Engineer: The target is a DUF3244 domain-containing protein from Bacillota: MKKLGFACILCFSLALLNACGNATFNGSSTGNDTQFIMEYSILNTSDHRAMPLKTGDVIDTTVVSDDGSVDIQVENSEGEQIYSETDVPTSEFEIVISQDDTYTFTVTGHRAKGSVSFVNR

The starting binder is a nanobody: QVQLQESGGGLVQSGGSLRLSCAASRNLSNSLEMGWYRQAPGNQRELVASIDNDGDTKYVDSVKGRFTISRDIAENTVYLQMNSLNPEDTAVYYCKGEFLEKSIVVAYWGKGTQVTVSS

Predicted complex (target, then binder):
């Protein structure tokens, strides 16, 4: 009495991974209190990260835009947009923090391919 | 976004002169500060000269009297006239521009231009 046979079938549906017509994000998004880094073969949605920052902090920002477009927004804790750019080209720049606050960095892709990196120096 | 493109670097004999140019993709009247920095191999990038939106200039002591920073708003270009060059001036020279983006300062850097001063 009692049969117990578990055939764990790992159903990897590669067809679902190949259904690229509705892909919203394929890549990686990593971060902590001092960095937020995204790499993507497709980004067609938004992602964000809050970073607690102090006056004088310098955020090294690197953008690689290989296809599509990417927008970048930075908001303070009150929701005020202190930085906002659409269709940011491949570039490097520094965001200089002038007030202690928690800042939310938002990356929005429009069928984007590339990467975005924010690193508190 | 602001793009900065340096030109005018090269090889020059000691005692010679060069004029560096930095073309900006945004109107310089909207800049808070423009500057030239340099970096020799193994060293940190250091300020050489800067000019703010009021036209006030600053220079590192080692270049005072030899270098002059200026800007041409009509051409959207910042210049560094470098006279009486010596081998210690050998470095990659970078243009930096600070601009107000909505309510925060963003600093943009050029890719740099090599200056080599031979004896």
């Amino acid at each position: 009495m009692k049969k117990l046979g578990f055939a764990c079938i790992l159903c990897f549906s590669l067809a679902l991974l190949n259904a690229c017509g509705n892909a919203t994000f394929n890549g990686s998004s990593t971060g902590n209190d001092t960095q937020f880094i995204m790499e993507y073969s497709i980004l067609n949605t938004s992602d964000h990260r809050a970073m607690p920052l102090k006056t004088g902090d310098v955020i090294d920002t690197t953008v690689v835009s290989d296809d599509g477009s990417v927008d970048i927004q930075v908001e303070n804790s009150e929701g005020e947009q202190i930085y906002s750019e659409t269709d940011v080209p491949t570039s490097e720049f520094e965001i200089v923090i002038s007030q202690d606050d928690t800042y939310t960095f938002t990356v929005t892709g429009h069928r984007a391919k590339g990467s975005v990196s924010f690193v508190n120096r | 976004q602001v793009q900065l493109q340096e030109s005018g670097g090269g090889l020059v004999q000691s005692g010679g002169s060069l004029r560096l140019s930095c073309a900006a993709s945004r109107n310089l009247s909207n800049s808070l500060e423009m500057g030239w920095y340099r970096q020799a191999p193994g060293n940190q990038r250091e300020l050489v000269a800067s000019i703010d939106n009021d036209g006030d200039t600053k220079y590192v002591d080692s270049v005072k009297g030899r270098f002059t920073i200026s800007r041409d708003i009509a051409e959207n270009t910042v210049y560094l006239q470098m006279n009486s060059l010596n081998p210690e001036d050998t470095a990659v020279y970078y243009c930096k521009g600070e601009f107000l983006e909505k309510s925060i300062v963003v600093a943009y850097w050029g890719k740099g231009t090599q200056v080599t001063v031979s004896s």

Where do they meet?

Analyst: Mainly along target strands around Ile82, Tyr83 and Phe93 to Val96. Numbering each chain sequentially, the binder's CDR3 loop pairs backbone to backbone with the target through Ser103, Val105 and Ala107, while framework residues Gln1 and Trp109 add contacts. All structures and effects here come from computation, with nothing measured experimentally.

Engineer: What does mutating the binder's glutamate 101 to threonine do?

Analyst: Glu101 rests on the target's Tyr83, near the similarly charged Glu85. Predicted affinity is essentially unchanged, so the starting design remains the current lead. Threonine only grazes Ile82 and Tyr83, and the binder's Lys102 and Ile104 lose some packing, which may offset any relief from charge repulsion.

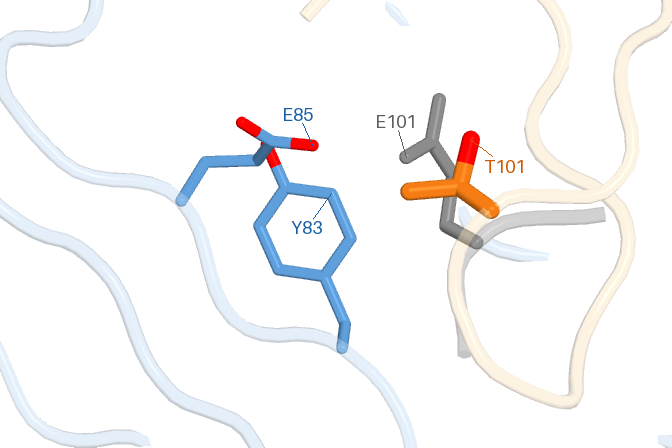
Glutamate 101 to threonine near Tyr83 and Glu85, with the old side chain gray, the new one orange and target residues blue. These views use one predicted model apiece and draw its polar contacts as dashes; the text counts only contacts that most of the models share.

Engineer: And isoleucine 104 to aspartate?

Analyst: This CDR3 isoleucine lies against the target's Ile82, Tyr83, Ile95, Val96 and Ile97. The mutation is predicted to weaken binding sharply. No reliable pose emerges, probably because a charged group is costly to bury among hydrophobic side chains.

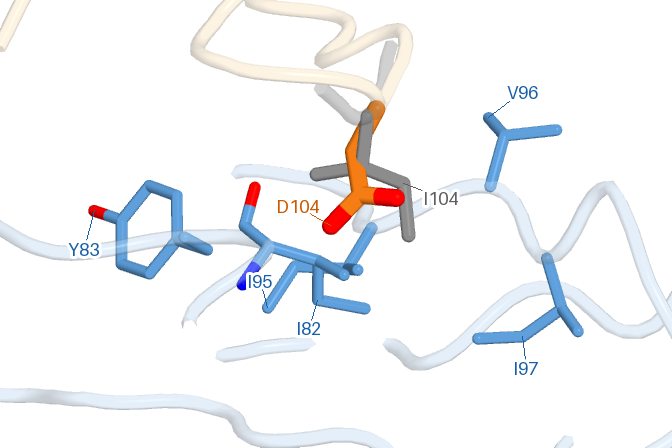
Isoleucine 104 to aspartate, overlaid on the earlier pose beside target Ile82, Ile95 and Ile97.

Engineer: Suppose glutamate 101 to threonine is paired with lysine 102 to glycine.

Analyst: Glu101 touches the target's Tyr83, and Lys102 lies along Gln81 to Ser84. Together the mutations are predicted to destabilize the complex, and the binder's placement becomes uncertain. Since the threonine alone is neutral, the glycine is the likelier cause, removing packing and perhaps loosening the loop.

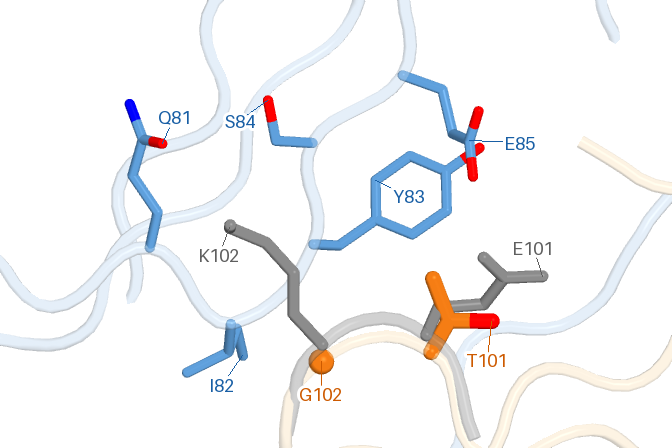
Lysine 102 to glycine and glutamate 101 to threonine, with target Gln81 to Glu85.

Engineer: What about isoleucine 104 to valine?

Analyst: That trims one carbon from the side chain in the hydrophobic patch. Predicted binding holds about level, and the current lead stays. Valine touches only the target's Ile82 and Ile95, but keeping a branched, nonpolar shape seems to be enough.

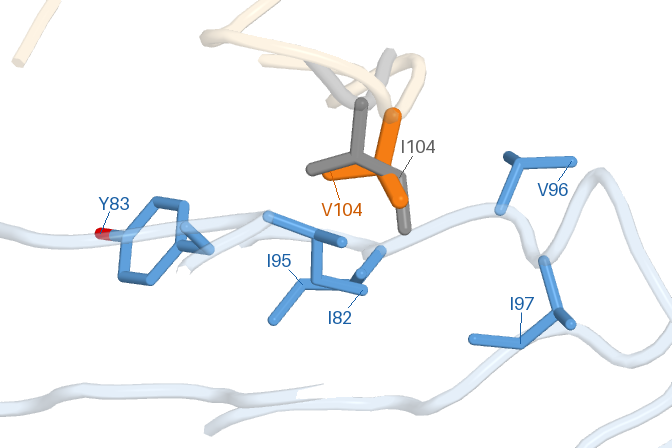
Isoleucine 104 to valine among target Ile82, Tyr83 and Ile95 to Ile97.

Engineer: How does valine 105 to phenylalanine fare?

Analyst: Val105 both packs against the target's Val96 and hydrogen-bonds to its backbone. Predicted affinity decreases. The model cannot place this variant dependably, though a large ring may suit the paired strands less well than compact valine.

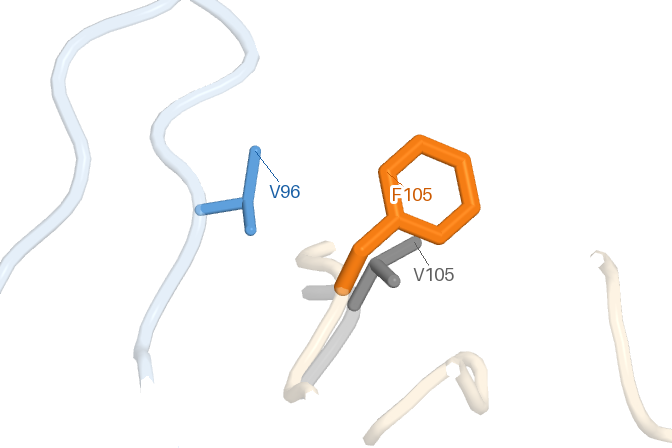
Valine 105 to phenylalanine beside target Val96.

Engineer: And valine 105 to proline?

Analyst: It alters the same pairing with the target's Val96, and is predicted to diminish binding. Again the pose is unresolved. Proline restricts the backbone and lacks an amide hydrogen, so it plausibly makes a poorer strand residue.

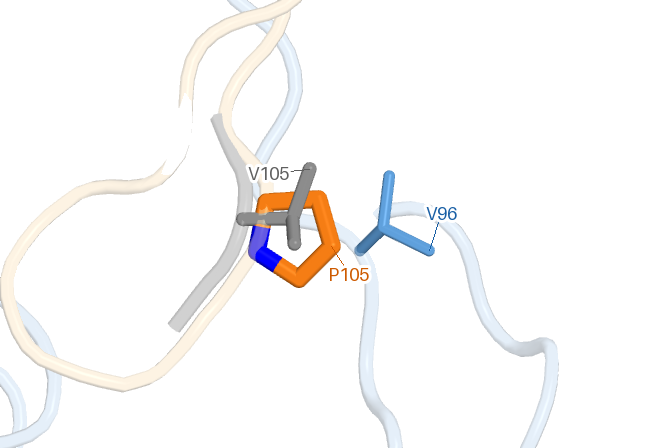
Valine 105 to proline next to target Val96.

Engineer: What happens with alanine 107 to glycine?

Analyst: Ala107, in CDR3, forms a backbone hydrogen bond with the target's Glu94 and packs against it. The mutation is predicted to strengthen binding, making this variant the current lead. The backbone bond survives, and the binder gains salt bridges from Arg45 to Glu92 and Lys96 to Glu94, plus a backbone bond from Trp109 to Glu92. Gln1 and Lys102 shed some packing. Removing the methyl group may let this end of the interface settle closer.

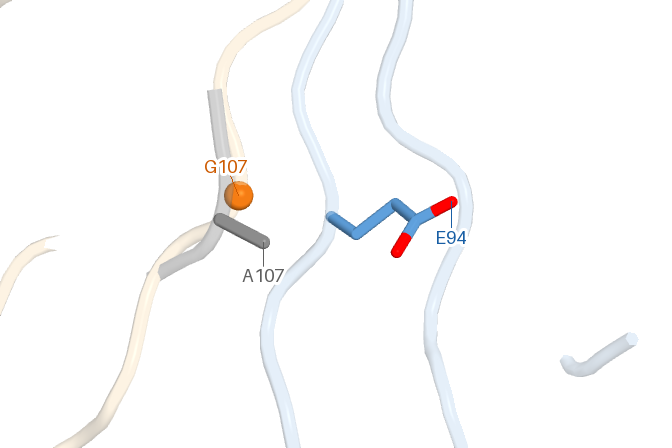
Alanine 107 to glycine opposite target Glu94.

Engineer: On that background, what does isoleucine 104 to methionine do?

Analyst: Ile104 now contacts the target's Ile82 and Val96. With methionine, predicted affinity falls. It reaches Ile82, Ile95 and Ile97, so the patch is still occupied, but a longer, more flexible chain probably fits less well than a branched one.

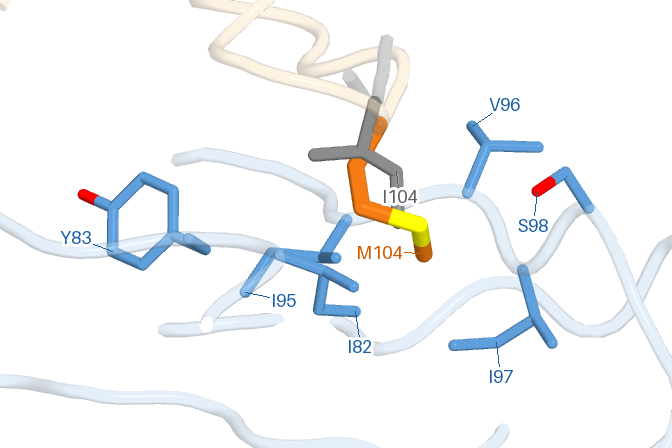
Isoleucine 104 to methionine near target Ile82, Ile95 and Ile97.

Engineer: And isoleucine 104 to aspartate, with Gly107 present?

Analyst: That replaces the same contacts with the target's Ile82 and Val96, and is predicted to destabilize the complex severely. No trustworthy arrangement appears. The added salt bridges apparently cannot compensate for a charge in the hydrophobic patch.

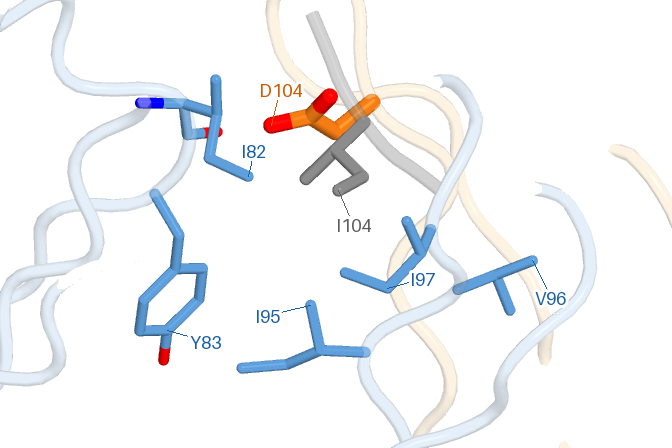
Isoleucine 104 to aspartate, superimposed on the earlier pose near target Ile82 and Val96.

Engineer: How about glycine 107 to serine?

Analyst: Gly107 holds the target's Glu94 through backbone alone. Predicted affinity drops steeply, and the docking becomes uncertain. Even a small side chain may disturb the close fit that glycine allows.

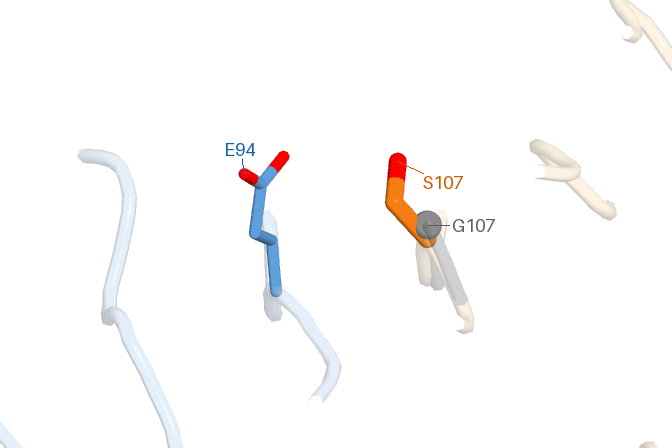
Glycine 107 to serine facing target Glu94.

Engineer: What if valine 105 to leucine comes with glycine 107 to glutamate?

Analyst: These residues pair with the target's Val96 and Glu94, respectively. The combination is predicted to diminish binding greatly, leaving no credible pose. Glutamate would bring bulk and negative charge beside Glu94, but leucine's share of the loss cannot be separated out.

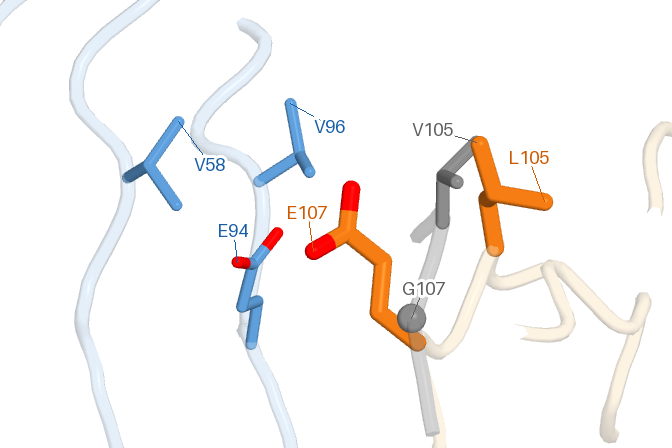
Valine 105 to leucine and glycine 107 to glutamate, laid onto the earlier pose with target Val58, Glu94 and Val96.

Engineer: What comes of serine 103 to threonine?

Analyst: In the current lead, Ser103 only brushes the target's Ile82. The mutation is predicted to boost binding and is carried forward. Threonine makes no persistent target contact, so the contacts don't explain the gain. Its branched side chain might favor an extended CDR3 backbone.

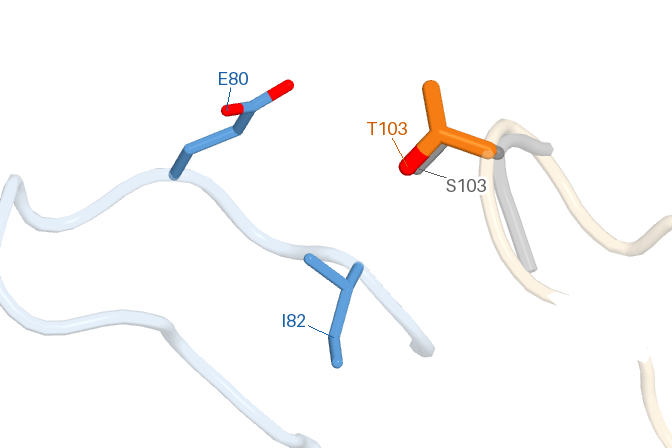
Serine 103 to threonine near target Glu80 and Ile82.

Engineer: And tyrosine 108 to tryptophan?

Analyst: Tyr108, at the end of CDR3, packs against the target's Phe93. This variant is predicted to weaken binding substantially. Its position on the target is poorly defined, but the larger double ring may not fit where tyrosine does.

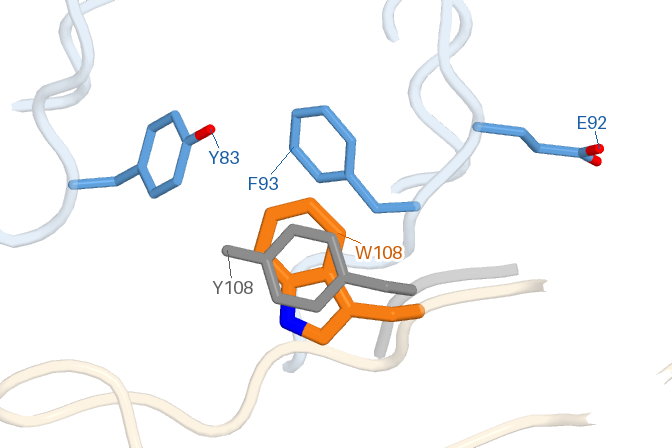
Tyrosine 108 to tryptophan with target Tyr83, Glu92 and Phe93.

Engineer: What does isoleucine 104 to valine do alongside Thr103 and Gly107?

Analyst: Here Ile104 touches the target's Ile82 and Val96. Predicted affinity increases, and this variant becomes the current lead. Valine contacts Ile82 and Ile95, just as it does on the starting background, where it is neutral. The neighboring mutations may have shifted the loop enough to favor the shorter side chain.

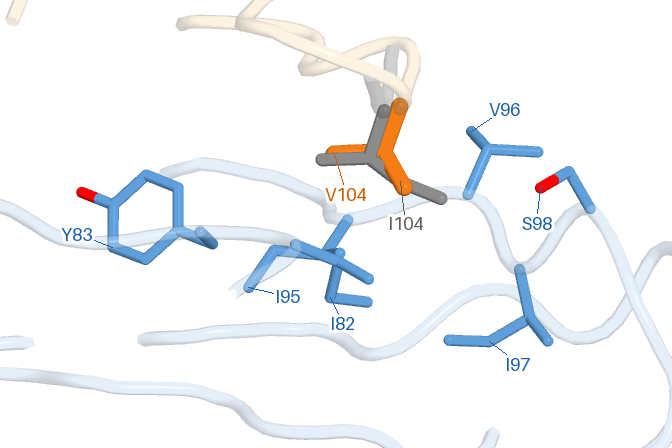
Isoleucine 104 to valine beside target Ile82, Ile95 and Val96.

Engineer: How about phenylalanine 99 to tryptophan together with glutamate 101 to threonine?

Analyst: Both are in CDR3, where Phe99 has no lasting target contact and Glu101 skims the target's Ile82. The pair is predicted to stabilize the complex, and both join the current lead. Neither position gains contacts, but the binder's Thr103 picks up a hydrogen bond, involving backbone, with the target's Ser98. That suggests an indirect effect on loop shape. Neither mutation is tested alone on this background, so neither can take the credit.

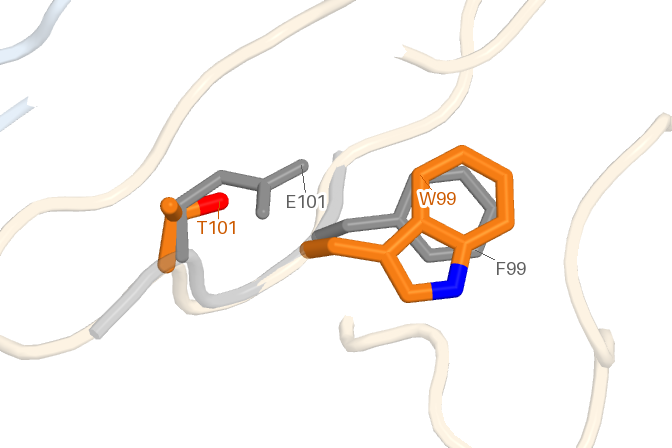
Glutamate 101 to threonine and phenylalanine 99 to tryptophan, with no target residue close enough to be drawn.

Engineer: What about valine 105 to proline plus glycine 107 to serine?

Analyst: Val105 and Gly107 make the backbone bonds to the target's Val96 and Glu94. The variant is predicted to weaken binding. Both bonds persist, and each new side chain packs against its partner, but the binder's Thr103 loses its link to Ser98. The loop may accommodate the pair at the expense of its fit farther along.

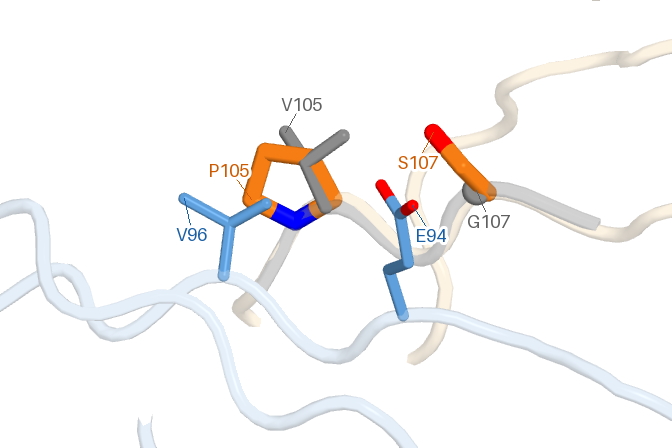
Valine 105 to proline and glycine 107 to serine opposite target Val96 and Glu94.

Engineer: And glycine 107 to serine alone on the current lead?

Analyst: Gly107 still meets the target's Glu94 only through backbone. Predicted affinity decreases dramatically, with no settled pose. The loss is larger than with Pro105 present, so serine's cost seems to depend on the surrounding backbone, though glycine is favored either way.

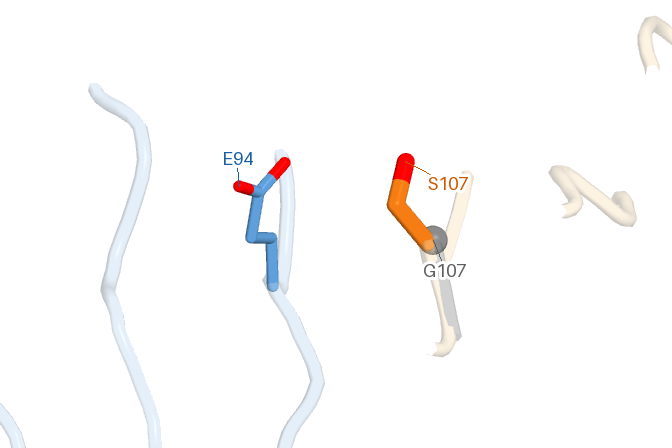
Glycine 107 to serine alongside target Glu94.

Engineer: What does valine 104 to tryptophan do?

Analyst: Val104 now rests on the target's Ile82. The mutation is predicted to destabilize the complex markedly. Tryptophan spreads across the target's Ile82, Val96, Ile97, Ser98 and Tyr103, while the binder's Thr103 loses its bond to Ser98. Despite touching more of the target, the bulky ring probably pushes the loop out of position.

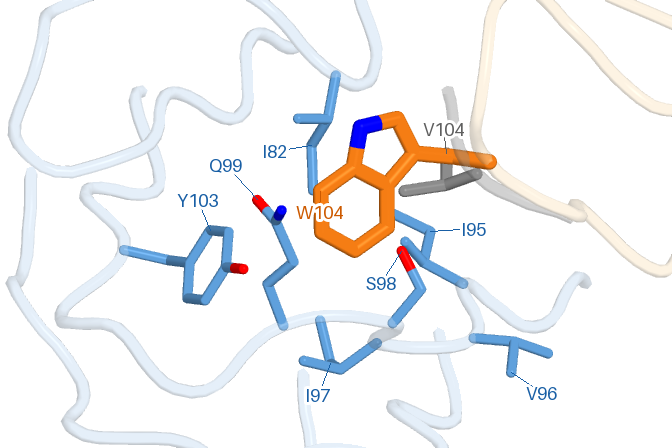
Valine 104 to tryptophan among target Ile82, Val96, Ile97, Ser98 and Tyr103.

Engineer: Which design comes out best overall?

Analyst: The one combining phenylalanine 99 to tryptophan, glutamate 101 to threonine, serine 103 to threonine, isoleucine 104 to valine and alanine 107 to glycine. It is predicted to bind far more strongly than the starting nanobody, with a confidently modelled interface.

Its sequence is: QVQLQESGGGLVQSGGSLRLSCAASRNLSNSLEMGWYRQAPGNQRELVASIDNDGDTKYVDSVKGRFTISRDIAENTVYLQMNSLNPEDTAVYYCKGEWLTKTVVVGYWGKGTQVTVSS

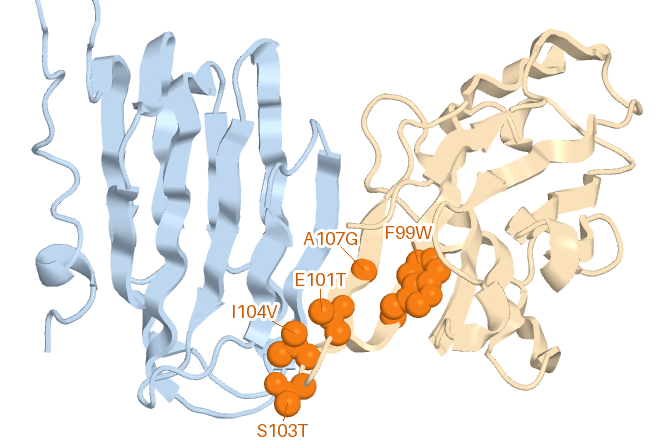
The whole final complex, with the target pale blue, the binder pale orange and side chains that differ from the start as orange spheres.

Engineer: So what does this target want from a binder?

Analyst: The predictions favor an extended CDR3 that pairs with the target's strand, with binder Val105 bonded to Val96, Gly107 to Glu94 and Trp109 to Glu92. Position 104 does best with a compact, branched hydrophobic side chain against the target's Ile82. Binder Val106 and Tyr108 supply nonpolar and aromatic packing around the target's Tyr83 and Phe93, joined by Gln1, which also hydrogen-bonds to Tyr83 and Glu85. The binder's positively charged Arg45 and Lys96 complement the target's Glu92 and Glu94. Threonine is preferred to serine at 103, and Trp99 with Thr101 appears to help indirectly.

The predictions argue against negative charge or extra length and bulk at binder position 104, phenylalanine or proline at 105, a side chain at 107, tryptophan at 108 and probably glycine at 102. They favor a close backbone fit with modestly sized side chains, even when larger ones would touch more of the target.